# Supplementary Note: Sequence changes in an antibody Fv against Immunity protein 8

The target was Immunity protein 8 from Flavobacteriales; the sequence shown may be one domain of it. The binder was an antibody Fv, with heavy-chain residues marked H: and light-chain residues marked L:. Numbering is sequential along each chain and follows no antibody numbering scheme.

Target sequence: MSVEQTDKIDFISITPNQKVQLTISDHLEWDENGDHILILQKKLNAYLDFIESGQIPKNYSSAREKGIIISISIKFFPNEFALNFLKEAEKIISSAGYEFSWEYHP

Starting design: VH: EVKLVESGGGLVKPGGSLKLSCAASGFTLSDYVMSWVRQTADKRLEWVASIFITGQKRYSGSVKGRFTISRDIARNILYLQMSSLRSEDTAMYYCARLRLFSSNTSHWGQGTLVTVSS VL: DVVVTQTPLSLPVSLGDQASISCRSSEVSPLALLFGLFEWYLQKPGQSPKLLIYKISNRAPGVPDRFSGSGSGTDFTLKISRVEAEDLGVYYCFDAIQPPFKFGGGTKLEIK

A model of the two together, with the target as the first chain:
Amino acid sequence: MSVEQTDKIDFISITPNQKVQLTISDHLEWDENGDHILILQKKLNAYLDFIESGQIPKNYSSAREKGIIISISIKFFPNEFALNFLKEAEKIISSAGYEFSWEYHP
Amino acid sequence: EVKLVESGGGLVKPGGSLKLSCAASGFTLSDYVMSWVRQTADKRLEWVASIFITGQKRYSGSVKGRFTISRDIARNILYLQMSSLRSEDTAMYYCARLRLFSSNTSHWGQGTLVTVSS
Amino acid sequence: DVVVTQTPLSLPVSLGDQASISCRSSEVSPLALLFGLFEWYLQKPGQSPKLLIYKISNRAPGVPDRFSGSGSGTDFTLKISRVEAEDLGVYYCFDAIQPPFKFGGGTKLEIK
């Protein structure tokens, strides 16, 4: 699964720190029109909806209480507009009590 | 059926303490962001506090340092411990499952009245 | 803190009228419309508030299509195309972008 499937969770795991991690697999190049940003925005909204609608499986319940991480594995390094988007998304996601990170993974 | 029932309201003197409870049924409250919202006599609504799915807590500036939100996951109960109460804390206190990012509907309890008076 | 200004405070109408209620947030998050963390509630007499509109423009389950929400920048609007008696009560907007969350001051929809 990947970022283009905006209604799906690509990967869910438990970290070594016993937190729930929900990972977006982002394989798209960054365009000048912001189409990739819109796709990523829809993906993030679906992840947040999944988290807050009781859809996290019950076997994750104790890890969920230790923390929830939304992570993006990004194949193409973000441009300046995408970096600003990611920074603003982190602010909003962190204010809701979740952790947010992204990692460049070519 | 989602149901929230508040209790523990009453009359208390300024400087006093009170603990509110909210019994949740029809859902597991730790799966959702849970909040306290209060309504004063002039019908204004004020968000008081939230406990997030991760257990993180956030408070309005008017209650920070005086109120503590907490939950008992095993009993499915949300709490609001109030201390150093002031006359401006007089309100109907609602327990609420508020919508933040979720597409699910919000739910509110019936409220419990807290009166802070000499 | 964010300040949410709701207007009007009182909205007298005749049944069948169109009604419009506005909220303005004092702060703009570039992502406010992105995540749509803005809601409308209706509180009927003797009841707790009930969700009417979520994510700026989506009607909650069971809410009639005569209710619509919209928003642009810091400005958000609730419209009722044809007011019915069951619509009377106090309307609140709710800005849930970042804590501290803020409700508007309320709009009492009432018969002339």

All structures and all effects on binding reported here came from computational prediction; none was measured in a laboratory.

## The site and the starting interface

The modelled site was formed mainly by target helices, with the nonpolar residues I37, L38, L44, L48, F81, F85, A89 and I92 lying among the polar or charged Q41, N45, D49, E52, R64 and E88. Loop residues G54, G67, G97 and Y98 lay at its edges.

In the starting design, H:F101 packed against target L48, E52, I92 and A96, and its backbone hydrogen-bonded to E52. H:S103 hydrogen-bonded to D49, and H:D31 formed a salt bridge with R64. H:F52, H:I53, H:T54 and H:Q56 covered the region from I51 to Y98. On the light chain, L:L31, L:L34 and L:F35 met the helical surface, and L:P99 packed on S95.

Each design below was built on the running best and compared with it.

## L:I97->L

This swap exchanged one branched nonpolar side chain for another in CDR-L3. Predicted affinity rose, and the design became the running best. L:I97 had only grazed target I92 and S95, whereas L:L97 packed on I92. The different shape probably suited this nonpolar neighbor better. Elsewhere, the backbone of H:S30 gained a hydrogen bond to R64, while H:F101 lost its contact with A96.

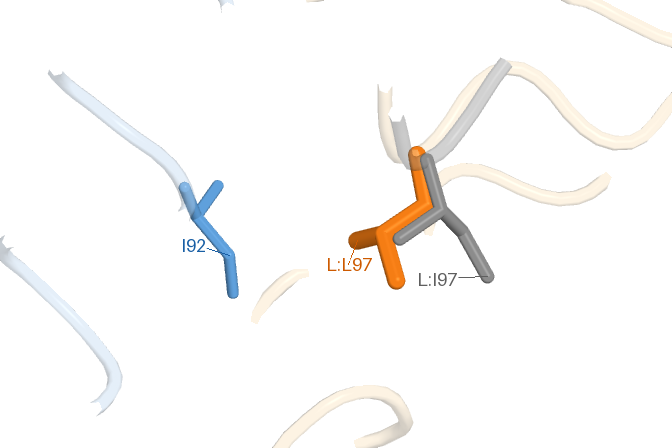
L:I97->L near target I92, with the old side chain in gray, the new one in orange and the target residue in blue. The close-ups each come from a single predicted structure, whose polar contacts are dashed; the discussion ignores those that don't recur across predictions.

## H:T54->V/L:L34->T

One swap removed a hydroxyl in CDR-H2; the other placed a smaller, polar residue in CDR-L1. Together they scored below the running best, which was kept. H:T54 had packed on target G67, I68 and Y98; H:V54 kept I68 and Y98 and met G97 instead of G67. L:L34 had packed on Q41 and F85, with a backbone hydrogen bond to Q41, but L:T34 kept only the Q41 packing. Lost nonpolar contact at L:34 may have contributed, though the two effects cannot be separated.

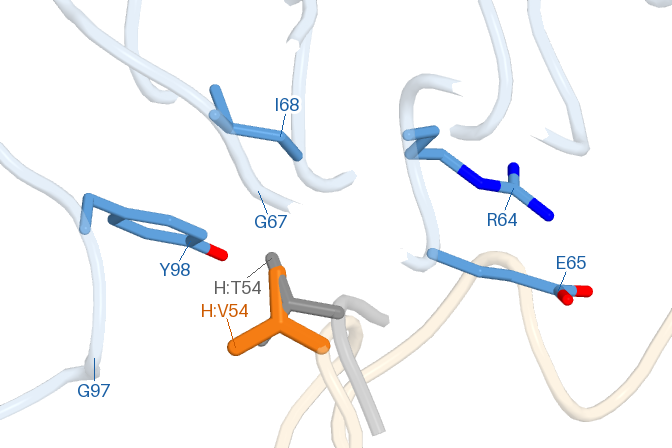
H:T54->V near target R64, E65, G67, I68, G97 and Y98.

## H:T28->K/L:P99->N

A lysine entered CDR-H1 and an asparagine CDR-L3. The predicted effect was strongly negative, so neither swap was carried forward. H:T28 had lain at the margin of the site near target K58, where H:K28 brought a second positive charge. L:P99 had packed on S95; L:N99 held no steady target contact. A new salt bridge between H:R71 and E65 did not offset the predicted loss. Charge repulsion at K58 is a plausible contributor, but the pairing leaves each swap's share unknown.

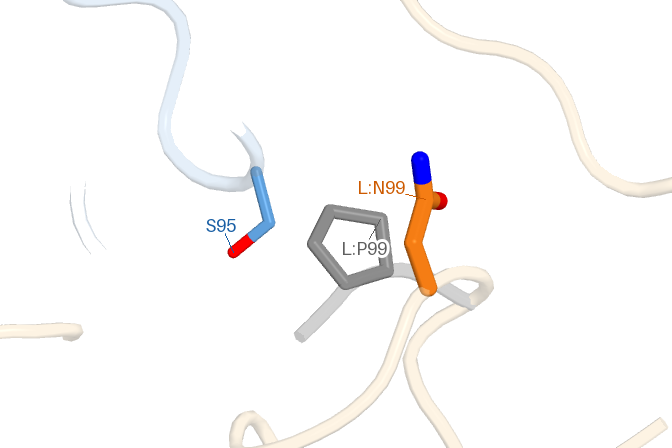
L:P99->N near target S95.

## H:Q56->N/H:S102->N

Asparagine replaced a longer amide side chain in CDR-H2 and a small serine in CDR-H3. This design scored far below the running best and was set aside. H:Q56 had packed on target G97 and hydrogen-bonded to its backbone; the shorter H:N56 kept only the packing. H:S102 had packed on E52, while H:N102 turned to D49, packing on it and hydrogen-bonding to it. Both hydrogen bonds from H:S103 to D49 disappeared. One reading is that the new D49 contact came at the expense of an existing one.

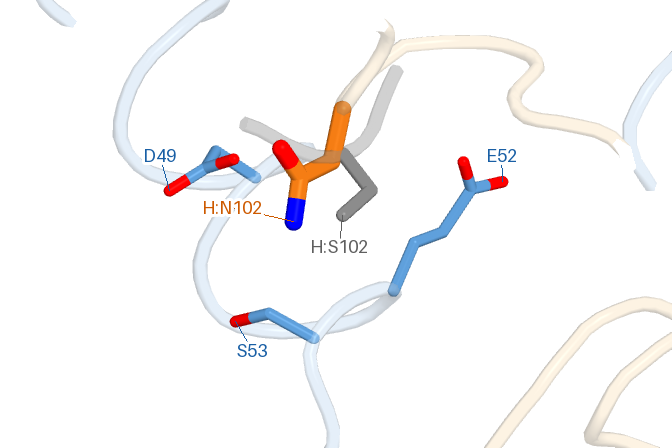
H:S102->N near target D49, E52 and S53.

## H:D31->I/H:F101->Y

An acidic residue in CDR-H1 became nonpolar, and a phenylalanine in CDR-H3 gained a hydroxyl. The pair was predicted to diminish binding, and the running best stayed in place. H:D31 had packed on target G54 and formed a salt bridge with R64; H:I31 touched both residues but could not pair with the arginine's charge. H:Y101 kept L48, E52 and the backbone hydrogen bond to E52, but exchanged I92 for A96. The lost charge pairing may have mattered, although H:F101->Y could also have contributed.

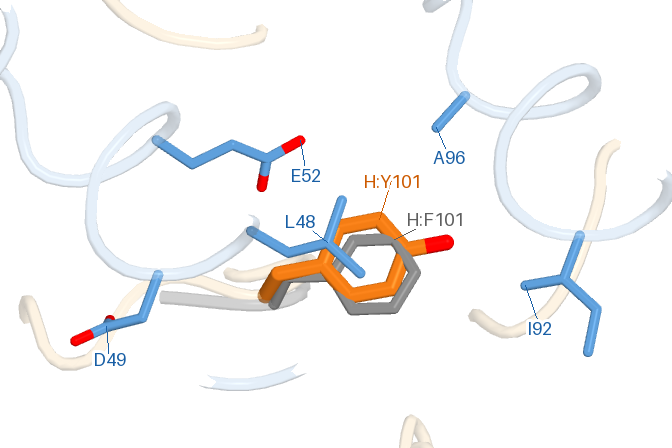
H:F101->Y near target L48, D49, E52, I92 and A96.

## L:P99->V

Here the CDR-L3 proline alone was replaced, by another nonpolar residue. Predicted affinity fell, and the proline was retained. L:P99 had packed on target S95, which L:V99 only brushed. L:L97 also lost its packing on I92, and H:V33 lost its contact with E52, while H:F101 regained A96. Nonpolar character alone evidently did not replace the proline in the model; its ring may have suited S95 better.

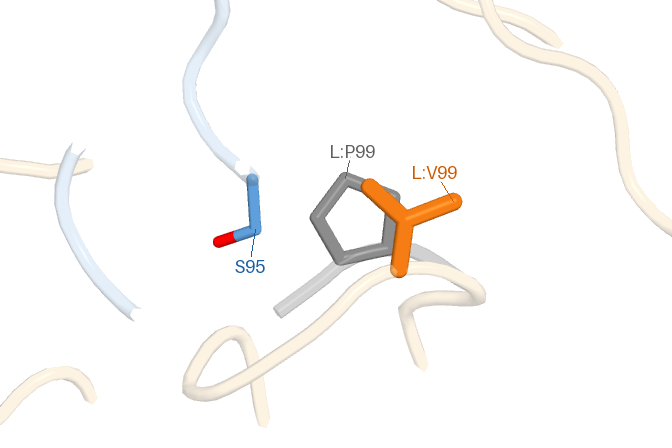
L:P99->V near target S95.

## H:R58->N

This single swap in CDR-H2 replaced a long, positively charged side chain with a short, neutral one. It scored below the running best and was not kept. H:R58 had made only marginal contact with target S94, S95 and G97; H:N58 reached only S95, also weakly. The hydrogen bond from H:Q56 to the G97 backbone was lost too, while H:F101 gained packing on A96 and Y98. The shorter reach may have played a part, but these contacts do not fully explain the drop.

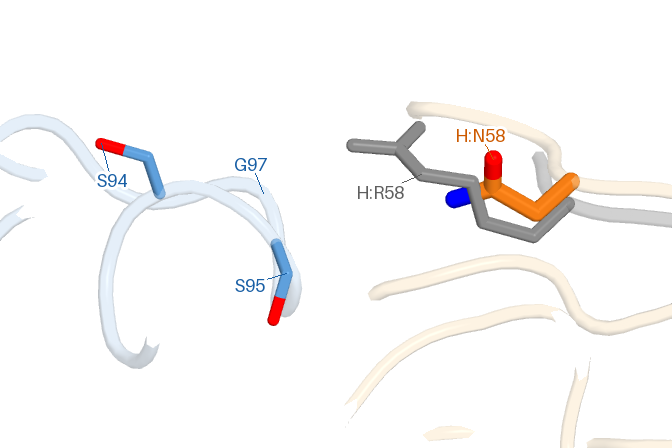
H:R58->N near target S94, S95 and G97.

## L:L31->F/L:F35->W

Two CDR-L1 positions received larger aromatic side chains. Predicted affinity rose, and both swaps entered the running best. L:L31 had packed on target F85 and E88; L:F31 kept these and added F81 and N84. L:F35 had packed on N45, L48 and I92, whereas L:W35 met L44, F85, A89 and I92. H:R58 also gained hydrogen bonds to the backbones of S94 and S95. Broader aromatic contact with this largely nonpolar surface is a likely reason, but the swaps were not tested apart.

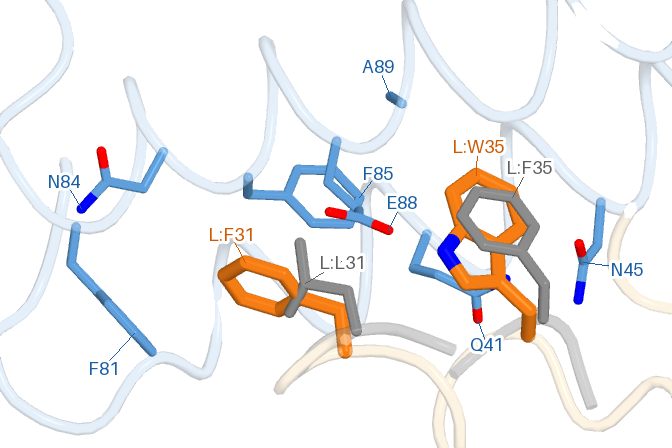
L:F35->W and L:L31->F near target Q41, N45, F81, N84, F85, E88 and A89.

## H:D31->S

At this CDR-H1 position, a small polar residue replaced the aspartate. The predicted effect was close to neutral, so the running best kept H:D31. The salt bridge with target R64 gave way to a hydrogen bond from H:S31, and H:I53 gained packing on I51. A polar partner for R64 may have been enough here without a full negative charge.

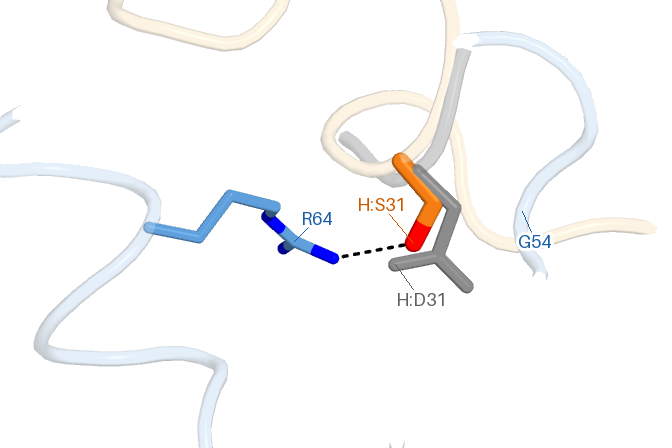
H:D31->S near target G54 and R64.

## H:L100->K/L:P99->E

These swaps put a positive charge in CDR-H3 and a negative one in CDR-L3. The design scored far below the running best and was not adopted. H:L100 had only skimmed target E52; H:K100 made similarly light contact with E52, S95 and A96. L:P99 had packed on S95, but L:E99 barely met it. H:R58 also lost its hydrogen bond to the S95 backbone. Placing charges where the model showed no firm partner may have been costly, though the shares are unresolved.

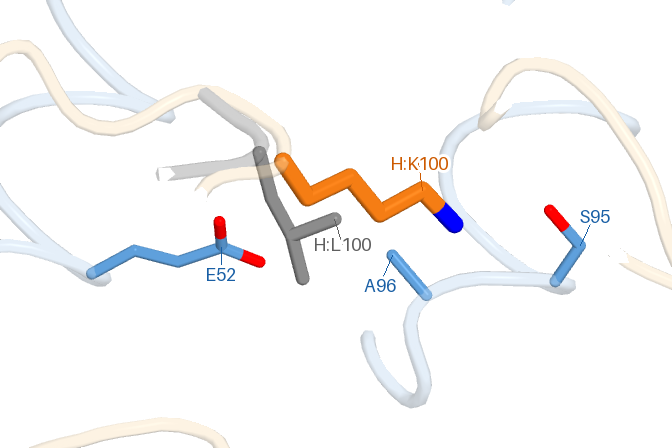
H:L100->K near target E52, S95 and A96.

## H:V33->K

A compact nonpolar residue in CDR-H1 became a long, charged one. The swap was predicted to diminish binding, and valine was kept. H:V33 had packed on target E52, but H:K33 held no steady target contact despite its opposite charge. H:L100 gained packing on E52 and A96, whereas H:Y32 lost S53 and H:R58 lost its hydrogen bond to the S95 backbone. Lysine's size and charge probably fitted this position poorly.

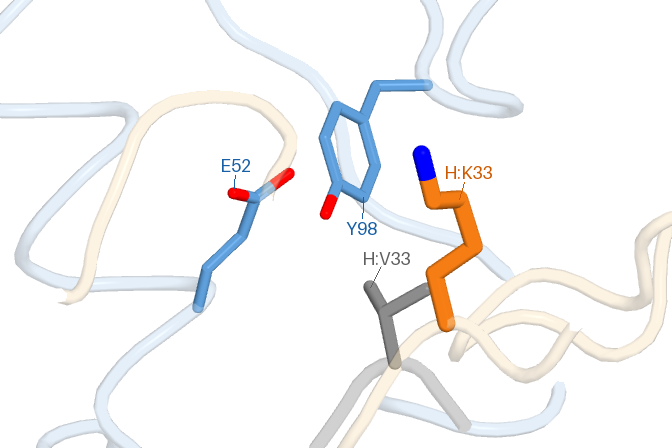
H:V33->K near target E52 and Y98.

## H:Y32->Q/L:P30->E

An aromatic residue in CDR-H1 became a polar one, and a CDR-L1 proline became acidic. Predicted affinity rose, and both swaps were carried forward. H:Y32 had packed on target S53; H:Q32 lay only loosely against E52, S53 and G54. L:P30 had no steady contact, and L:E30 merely approached F81. The clearer gains were elsewhere: a backbone-to-backbone hydrogen bond between H:D31 and G54, and packing of H:I53 on I51 and H:N104 on S53. The direct contacts of the swapped residues do not account for the improvement.

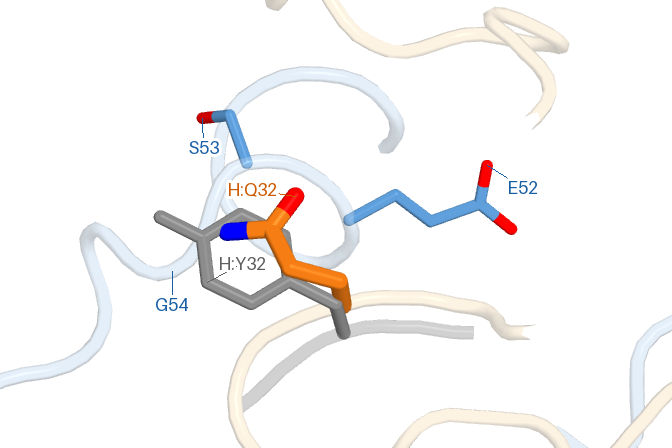
H:Y32->Q near target E52, S53 and G54.

## H:F101->L/H:S103->Y

Both swaps fell in CDR-H3, one removing an aromatic ring and the other adding one. Predicted affinity was essentially unchanged, and the running best stood. H:F101 had packed on target L48, E52 and I92, with a backbone hydrogen bond to E52; H:L101 packed on L48, D49 and E52 without that bond. H:Y103 lost both hydrogen bonds of H:S103 to D49. New contacts, including an H:R99 salt bridge with E52 and an H:S102 hydrogen bond to D49, may have compensated.

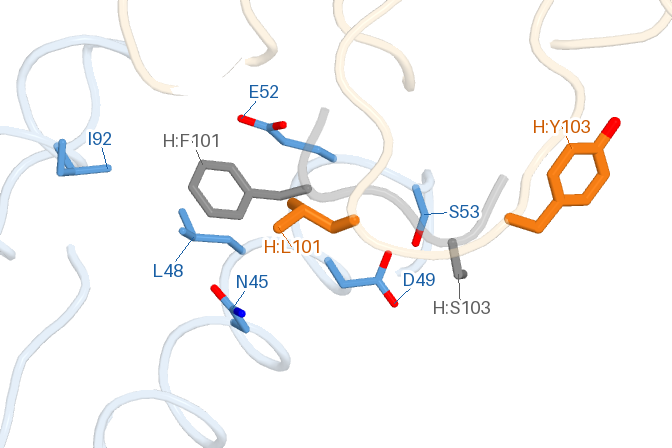
H:F101->L and H:S103->Y near target N45, L48, D49, E52, S53 and I92.

## H:S30->T/H:S102->T

Two serines, in CDR-H1 and CDR-H3, each gained a methyl group. The pair scored below the running best and was dropped. H:S30 had barely met target R64, while H:T30 hydrogen-bonded to it through both backbone and side chain. H:T102 gained a hydrogen bond to D49 and kept its packing on E52, but lost S53. The bond between the backbones of H:D31 and G54 also vanished. The added hydrogen bonds make the predicted decline hard to explain from contacts.

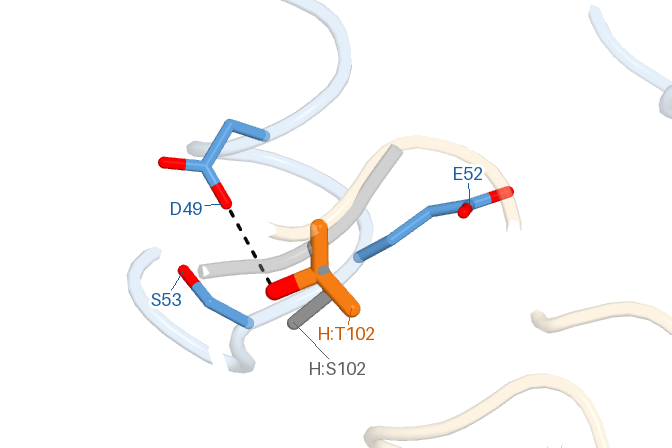
H:S102->T near target D49, E52 and S53.

## H:R58->Y

An aromatic residue replaced the CDR-H2 arginine on its own. The predicted effect was strongly negative, and H:R58 remained. The arginine had hydrogen-bonded to the backbones of target S94 and S95; H:Y58 kept only the bond to S95, while also packing on that residue. H:T54 lost its contact with G67. Losing one polar contact may have contributed, but seems a thin explanation for so large a drop.

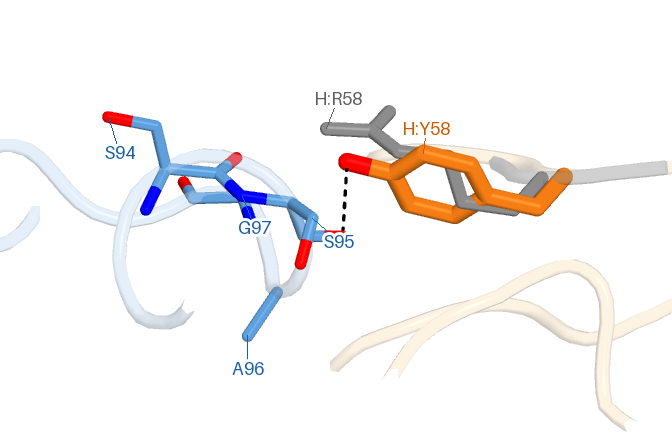
H:R58->Y near target S94, S95, A96 and G97.

## H:S103->H/H:N104->F

Adjacent CDR-H3 positions both received larger, aromatic side chains. The design scored about level with the running best, which was left unchanged. H:H103 preserved both hydrogen bonds of H:S103 to target D49 and added packing on it. H:F104 packed on S53, as H:N104 had. The preserved contacts fit the neutral prediction, and the extra bulk brought no clear advantage.

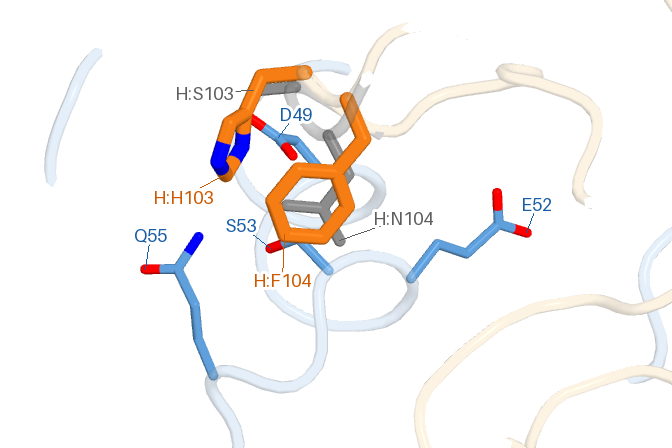
H:S103->H and H:N104->F near target D49, E52, S53 and Q55.

## H:V33->I/H:F52->W

Nonpolar side chains in CDR-H1 and CDR-H2 were enlarged together. Predicted affinity fell sharply, and neither swap was retained. H:I33 still packed on target E52. H:W52 kept the A96 contact of H:F52 and added packing on G97 and Y98, plus a hydrogen bond to the A96 backbone. However, H:I53 lost E52, and the bond between the backbones of H:D31 and G54 was lost. The added bulk may have disturbed neighboring contacts, but the pairing hides which residue was responsible.

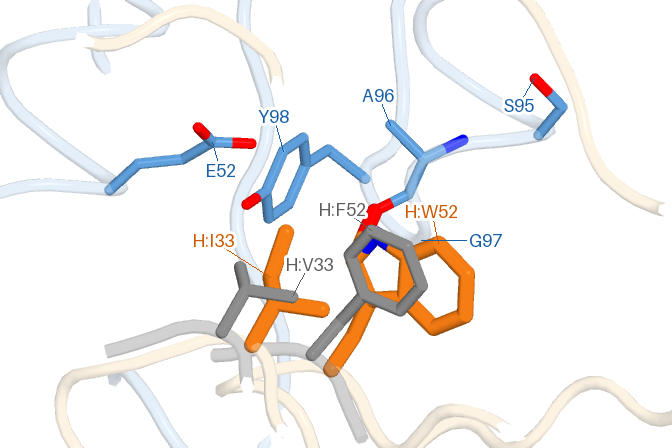
H:F52->W and H:V33->I near target E52, S95, A96, G97 and Y98.

## H:R58->K/H:S103->D

One swap kept a positive charge in CDR-H2; the other introduced a negative charge in CDR-H3. Together they were predicted to diminish binding, and the running best was retained. H:R58 had hydrogen-bonded to the backbones of target S94 and S95, but H:K58 only grazed S95. H:D103 kept the backbone hydrogen bond to D49 while placing like charge beside it. H:N104 also lost S53. Repulsion at D49 and weaker contact at H:58 are both plausible causes.

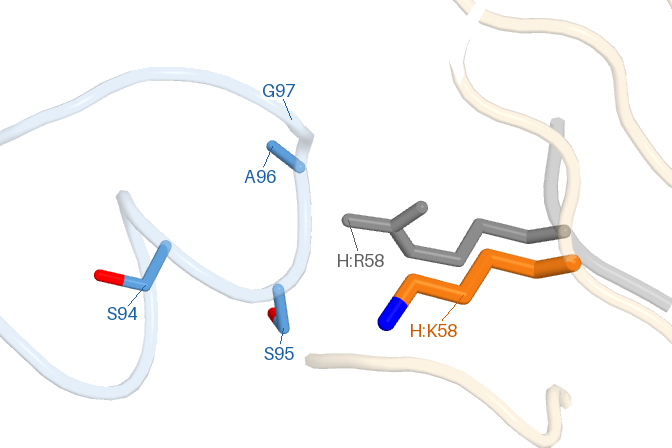
H:R58->K near target S94, S95, A96 and G97.

## The overall best design

The overall best was the design that introduced H:Y32->Q/L:P30->E, which also carried L:I97->L and L:L31->F/L:F35->W. Its predicted affinity was far above that of the starting design.

Overall best design: VH: EVKLVESGGGLVKPGGSLKLSCAASGFTLSDQVMSWVRQTADKRLEWVASIFITGQKRYSGSVKGRFTISRDIARNILYLQMSSLRSEDTAMYYCARLRLFSSNTSHWGQGTLVTVSS VL: DVVVTQTPLSLPVSLGDQASISCRSSEVSEFALLWGLFEWYLQKPGQSPKLLIYKISNRAPGVPDRFSGSGSGTDFTLKISRVEAEDLGVYYCFDALQPPFKFGGGTKLEIK

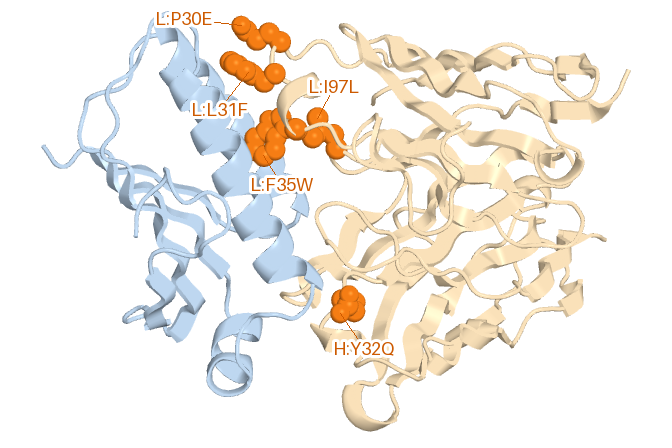
The whole complex, with the target in pale blue, the binder in pale orange and the side chains that differ from the starting design shown as orange spheres.

## What this target wants from a binder

The predictions favored broad aromatic contact from CDR-L1. L:F31 and L:W35 covered the surface around target F81, L44, F85, A89 and I92, although their separate contributions are unknown. Beside them, L:L97 was favored over isoleucine against I92. L:P99 was best left alone: valine scored lower by itself, and asparagine and glutamate appeared only in paired designs that scored far lower.

On the heavy chain, H:F101 bridged L48, E52 and I92. Leucine was tolerated in one pairing and tyrosine scored lower in another, so a nonpolar side chain is a reasonable but unproven preference. H:V33 favored a compact nonpolar residue over lysine; isoleucine was tested only alongside H:F52->W. Near R64, H:31 favored a polar partner, with aspartate and serine about equal. H:R58 was the most consistent choice at its position, since asparagine and tyrosine each scored lower alone and lysine scored lower in a pair.

Opposite D49, H:S103 could be varied: histidine and tyrosine were neutral in their pairings, while aspartate, which brings like charge, appeared in a weaker one. H:S102 is better kept small, with the caution that asparagine and threonine were never tested alone. The predictions also advise against adding positive charge near K58 or charged side chains without a clear partner, and against assuming that more contacts mean stronger binding: several designs gained hydrogen bonds or packing and still scored lower.